Varying a minibinder against a Neisseriaceae Spy/CpxP family chaperone

The starting design is a 65-residue, four-helix minibinder that sits across the helices and an adjoining loop of its target, a Spy/CpxP family protein refolding chaperone from Neisseriaceae. Every structure and every change in binding described here is computed, and none has been measured in the lab.

Target: MKPNRLTRLLAATALCAGFSAATQASPLTSRLDDFHPNCDIRKLSLTKEQHTEMRIIRDEYKKTLDSAAKKTDRTSRQRRREIVKILSEEPFNHENARNYISGRYLASIDFAVEEMQVQHRIYQLLTPGQRRQWLNACLK

Starting design: MAKEFVRDVFDNMSKEEKKSHVMFAFIMEHYDSPESSDEVEKELSSFSSEDLEELFEEMAEEFSR

This is the structural model for those sequences.
């Protein structure tokens, strides 16, 4: 990785004064179809105790990423060998092809599920009022 | 090592999905930092799909330390 991308990101944050286009928020229910909370939870007026729990959750997220990376590395090489078998089989084996295609998505699915588990832990940490704020502000 | 993980996870994601995951990882990694996440998100919106993948790879490598 080239450090200039991360450096660009950090340098940009040093310069900005806050301004916002005040836009009317979309209804919450219409945004739940695309659940990817990506806003800054630190804006939710968390208590000191909630911040402590968030740091624990952060550490578990780091472990989740490390574990997923190690698992994914082992399975990628195996999948590459399967494509030639599928293309060579006569007659075409639909089930083998389906299994191969499904396997290409497996890493994305597993990661998304693990990330959602982390997000679930965050949600359980929040009060009912904070949950509404999080869902309303963070589901963009 | 992290390169194959990022490729396999992100291969079938839209640019917006990649940005969402990168944003979440950034918030977690920099939880105690004063940086404005609004400005970070604005900058990430200008990143290409490939740049988002490389940034996530860099963060994932940091998590392994």

The binder's first helix lies by target T72 and F111, and its second by target Y61 and E115. The loop that follows runs past target R42 and R55, the third helix passes target D40, and the fourth reaches target R5 and L65. Each variant is made from the working design, the best one so far, and compared with it.

We begin with E to D at position 54, F to Y at position 56 and F to H at position 63. E54 forms a salt bridge with target R5, F56 rests on target L65 and F111, and F63 lies against target Y61, K62 and L65. The model says these substitutions weaken the interface, so the starting design stays. D54 makes no steady contact, Y56 loses target F111 and H63 loses target Y61. A shorter acid and more polar rings probably fit less well, though their effects cannot be separated.

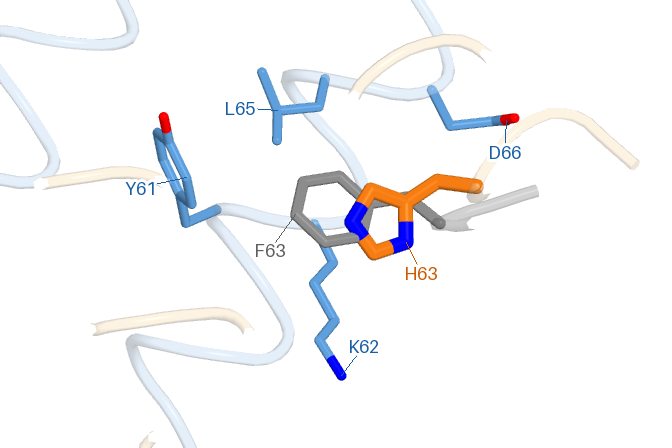
F to H at binder position 63 near target Y61, K62 and L65, with the old side chain gray, the new one orange and target residues blue. Only one of the repeated predictions is pictured each time, with dashes for its possible hydrogen bonds; the text goes by what most predictions agree on, which may be fewer bonds.

Next come D to E at position 8, S to R at position 20 and E to F at position 41. D8 contacts target T72, S76, R79 and S108, S20 lies against target H36 and N38, and E41 has no steady partner. In this model the variant appears better at binding, and it becomes the working design. E8 keeps the salt bridge to target R79, R20 hydrogen-bonds to target H36 and the backbone of F35, and F41 settles against target N38. A fuller grip on that target loop is a plausible reason, but no one substitution can take the credit.

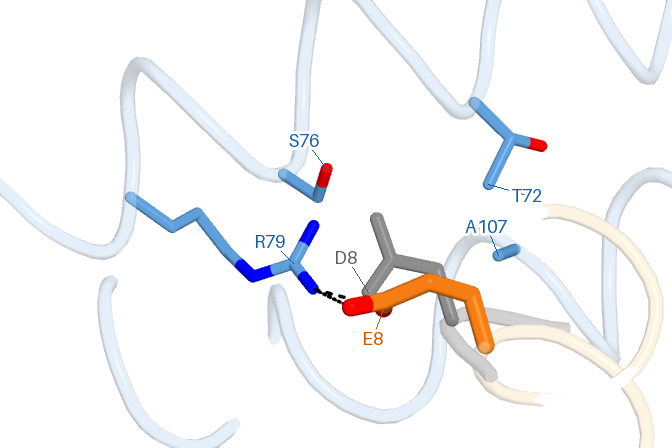
D to E at binder position 8, with target T72, S76, R79 and A107.

R to V at position 20 then replaces the arginine that bonds to target F35 and H36. Predicted binding falls far below that of the working design, and R20 stays. The pose shifts, leaving V20 against target Q119 and W134. Valine is short and has no side-chain hydrogen-bond donor, so it likely cannot hold the loop as arginine does.

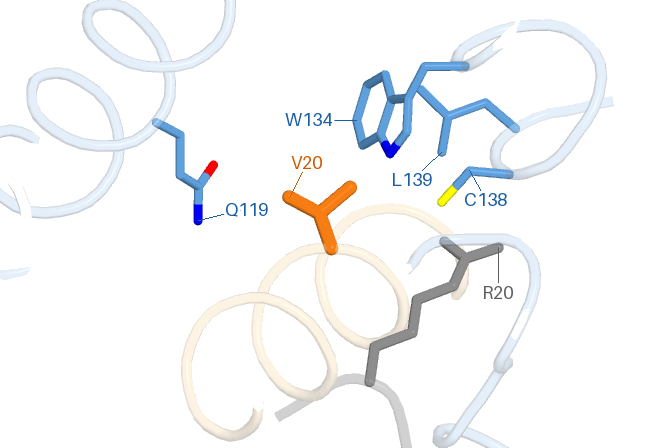
R to V at binder position 20, with the old binder laid onto the new pose near target Q119 and W134.

Another variant combines E to Y at position 4, V to L at position 9 and K to L at position 15. E4 only grazes target T72, D73 and S76, V9 sits against target A107, S108 and F111, and K15 has no steady contact. The set is predicted to be unfavorable and is dropped. The pose moves, with Y4 on target Y61 and L65, L9 trading target A107 for T72, and L15 still free. Binder F5 loses target L65, A68 and A69, which suggests that the added bulk displaces the first helix.

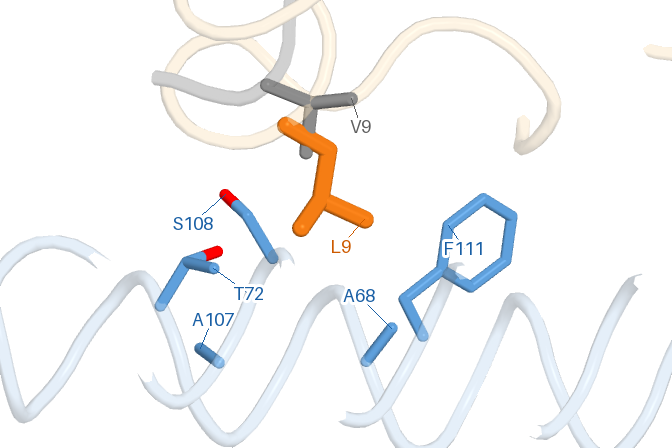
V to L at binder position 9, with target T72, A107, S108 and F111.

A to M at position 2 changes a residue with no steady target contact. The model says this strengthens the interface, and M2 joins the working design. It reaches target A69, while binder M1 gains target A69 and K70, and binder E8 hydrogen-bonds to target S76. The longer nonpolar side chain may help seat the start of the helix.

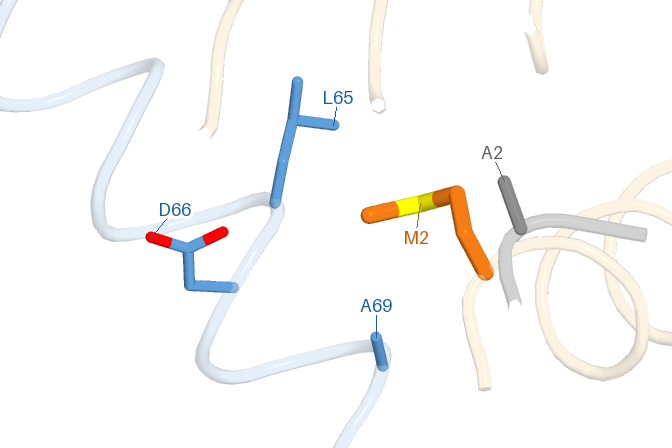
A to M at binder position 2, with target L65, D66 and A69.

K to I at position 18 alters a second-helix lysine that has no steady partner on the target. In this model the binder appears no better or worse at binding, so K18 is kept. I18 also stays clear of the target, which probably explains the indifference.

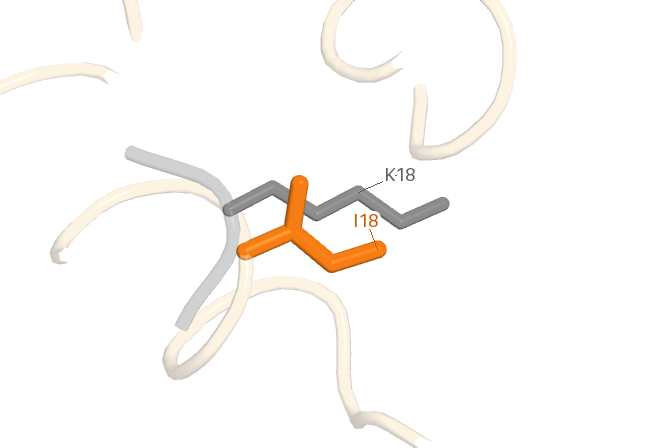
K to I at binder position 18, with no target residue close enough to draw.

S to L at position 64 replaces a serine that hydrogen-bonds to target D66. The computed result is a large loss of binding, and the working design is unchanged. The model cannot place this variant with confidence, so there are no reliable new contacts to explain the result. Leucine cannot make the serine's bond, but that need not be the cause.

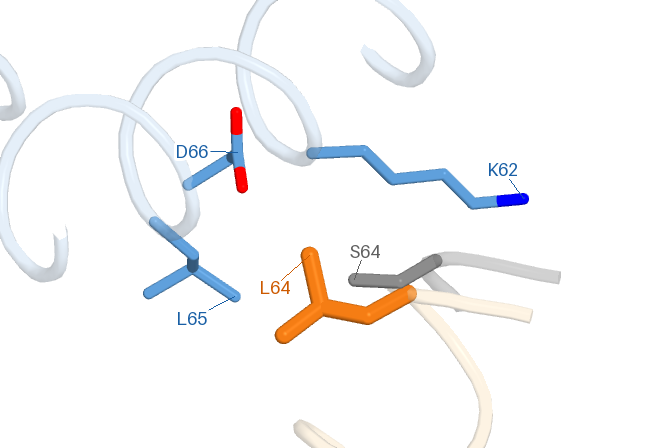
S to L at binder position 64, with target K62, L65 and D66.

Now take V to M at position 9, F to W at position 24, I to E at position 27 and E to D at position 58. V9 touches target A107, S108 and F111, and F24 nests among target Y61, E115, V118, Q119 and I122. I27 lies along target N38 to D40, and E58 pairs with target R5. Together they are predicted to be strongly unfavorable, and none is kept. M9 retains only target F111, W24 trades target E115 for P37, E27 holds only target C39, and D58 loses the salt bridge. Binder H21 also leaves target F111 and E115, so the larger ring may be unsettling the second helix, though any of the four could contribute.

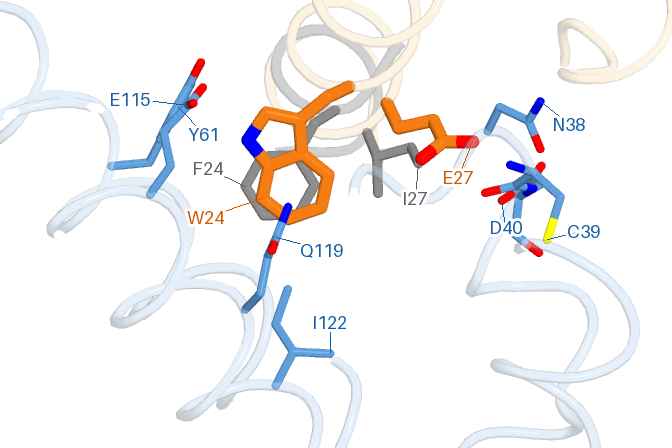
F to W at binder position 24 and I to E at position 27, with target C39, D40, Y61, E115 and I122.

The following variant has F to L at position 5, M to H at position 28 and M to V at position 59. F5 lies against target A68, A69 and F111, M28 against target R58 and Y61, and M59 has no steady contact. The model says the interface is much weaker, and the variant is set aside. Its placement is too uncertain to read contacts from. Changing two nonpolar contact residues at once may be responsible.

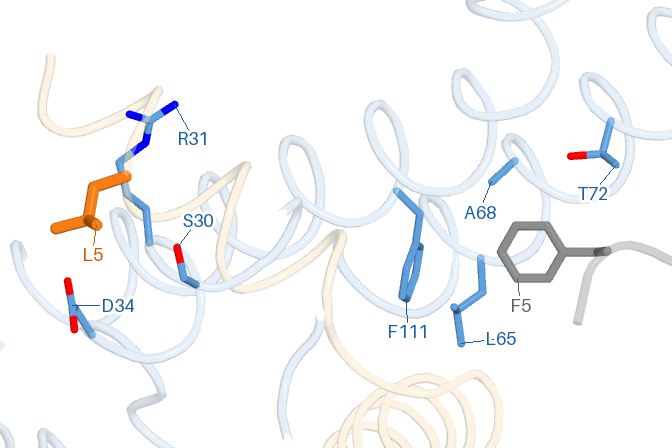
F to L at binder position 5, with the variant laid onto the earlier design's pose near target A68, T72 and F111.

Then come E to K at position 4, E to Q at position 16, K to L at position 19 and S to L at position 64. E4 brushes target T72 and S76, E16 and K19 have no steady partners, and S64 bonds to target D66. In this model the binder appears better at binding, and all four enter the working design. K4 and Q16 make only glancing contact, L19 meets target P37, and L64 lies against target K62 and D66. Binder R20 gains target P37 and a salt bridge to target E115. Better coverage of the proline, or the removal of acids near target D33 and D73, could explain the gain. The same L64 fared very poorly alone, so its effect seems to depend on the other substitutions.

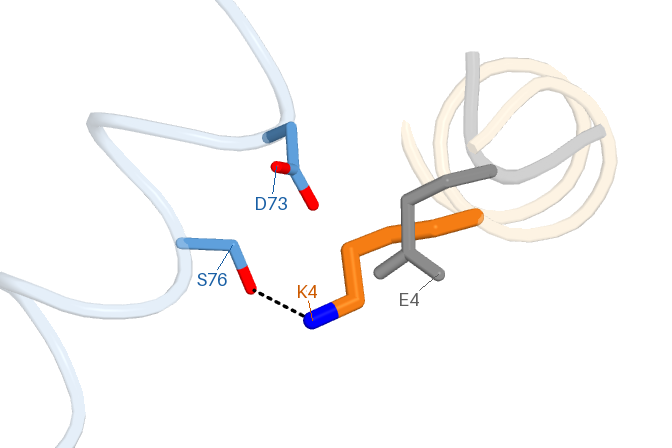
E to K at binder position 4, with target D73 and S76.

We turn to K to L at position 4, Y to I at position 31, D to W at position 38 and A to Y at position 60. K4 skims target T72, D73 and S76, and A60 skims target L65. Y31 contacts target R42, H51, M54 and R55, while D38 bonds to target N38 and K43. Modelled binding shows a large loss, and the working design stands. L4 meets target D73, W38 target H36 and P37, and Y60 target Y61 and L65, but I31 keeps only target M54. The new packing apparently cannot replace the lost hydrogen bonds and salt bridge.

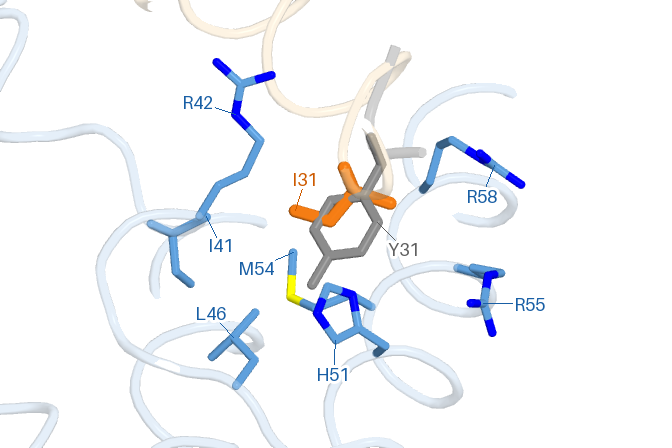
Y to I at binder position 31, with target R42, H51, M54 and R55.

D to E at position 51 lengthens an acid in marginal contact with target R5. It is predicted to be neutral for binding, and D51 remains. E51 finds no steady partner, so this position seems peripheral.

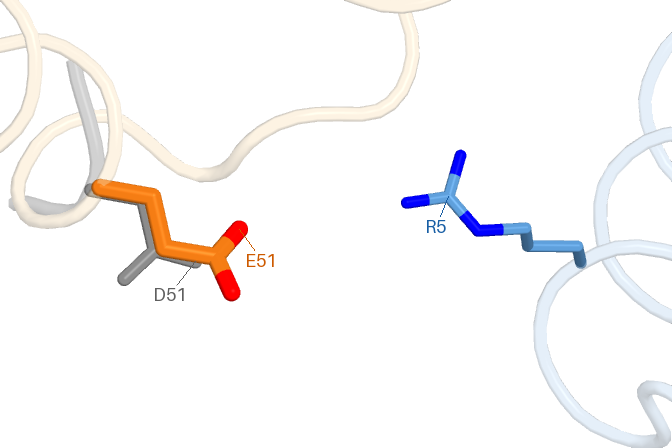
D to E at binder position 51, with target R5.

Consider H to I at position 30, E to A at position 58 and L to F at position 64. H30 makes a backbone hydrogen bond with target R42, E58 bonds to the backbone of target R5, and L64 touches target K62 and D66. The model says the interface weakens, so these are not carried forward. I30 keeps its bond and adds target L6, A58 lets go of target R5, and F64 trades target K62 for L65. The lost hold on target R5 may matter, as may the broken salt bridge between binder R20 and target E115.

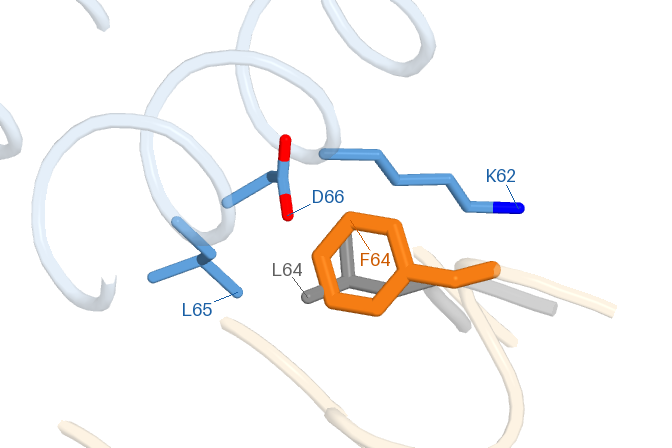
L to F at binder position 64, with target K62, L65 and D66.

A further variant carries A to G at position 25, I to V at position 27, S to A at position 37 and L to F at position 64. A25 rests on target Y61, I27 on target D40, and L64 on target K62 and D66, while S37 hydrogen-bonds to target N38 and D40. In this model the binder appears far worse at binding, and the set is discarded. G25 nearly loses target Y61, V27 and A37 still touch target D40, and F64 again moves to target L65. The serine's hydrogen bonds are gone and glycine tends to loosen a helix, either of which could be costly.

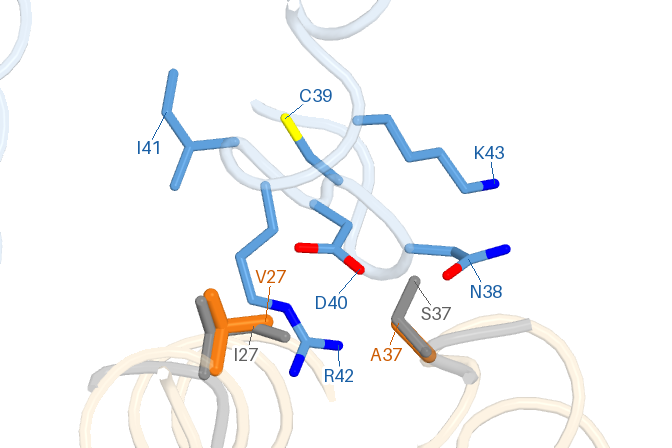
S to A at binder position 37 and I to V at position 27, with target N38, C39 and D40.

E to A at position 29 trims a glutamate with no steady target contact. Computed binding is about level with the working design, which keeps E29. A29 makes no steady contact either, so the charge here seems to matter little.

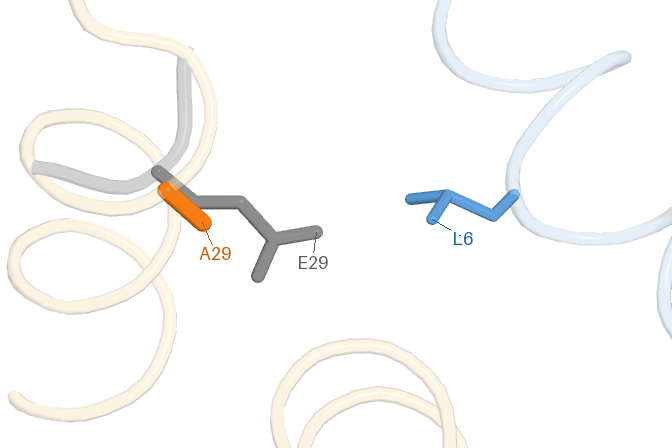
E to A at binder position 29, with target L6.

V to A at position 9 shrinks a residue that touches target A107 and F111 and makes a backbone hydrogen bond with target S108. It is predicted to be neutral, and V9 is retained. A9 keeps only target A107, suggesting that the valine's other contacts are dispensable.

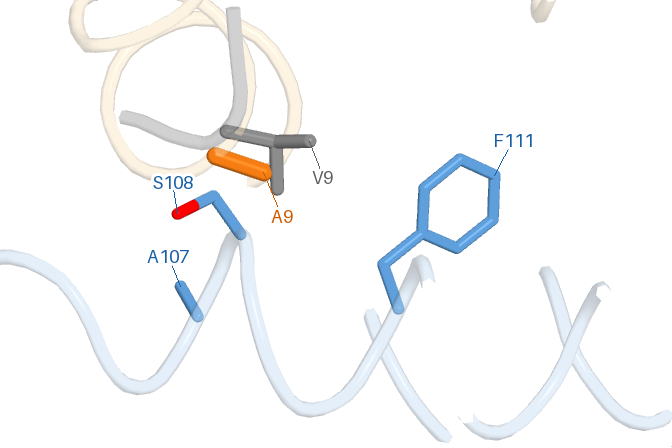
V to A at binder position 9, with target A107, S108 and F111.

The best design overall therefore carries M2, K4, E8, Q16, L19, R20, F41 and L64. It is predicted to bind far better than the starting design, with a confidently modelled interface.

Final design: MMKKFVREVFDNMSKQEKLRHVMFAFIMEHYDSPESSDEVFKELSSFSSEDLEELFEEMAEEFLR

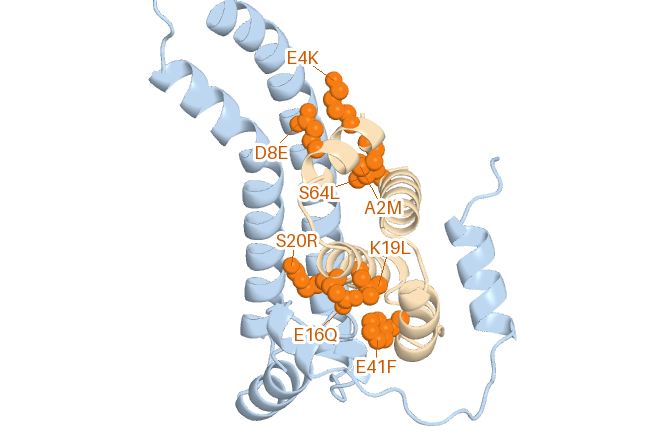
The final complex, with the target pale blue, the binder pale orange and the side chains that differ from the start as orange spheres.

For this target, the predictions favor a broad nonpolar face: binder F5 and F56 at target F111, and binder F24, M28 and F63 around target Y61. They also favor covering the target loop from D33 to N38 with binder L19, F41 and a long, positively charged R20. Around that face, the preferred designs have binder Y31 bonded to target H51 and R42, S37 bonded to target D40, and acids at binder positions 8, 32, 38, 54 and 58 facing the target's arginines and lysine. Most of this evidence comes from grouped substitutions, with the clearest single cases being arginine over valine at binder position 20 and methionine over alanine at position 2. Binder positions 18, 29 and 51 tolerate the changes tried, and position 9 accepts a smaller residue. The predictions caution against crowding the first helix, altering the central aromatics, giving up the polar bonds along the target's N38 to K43 stretch, and placing leucine at binder position 64 without the substitutions that accompanied it.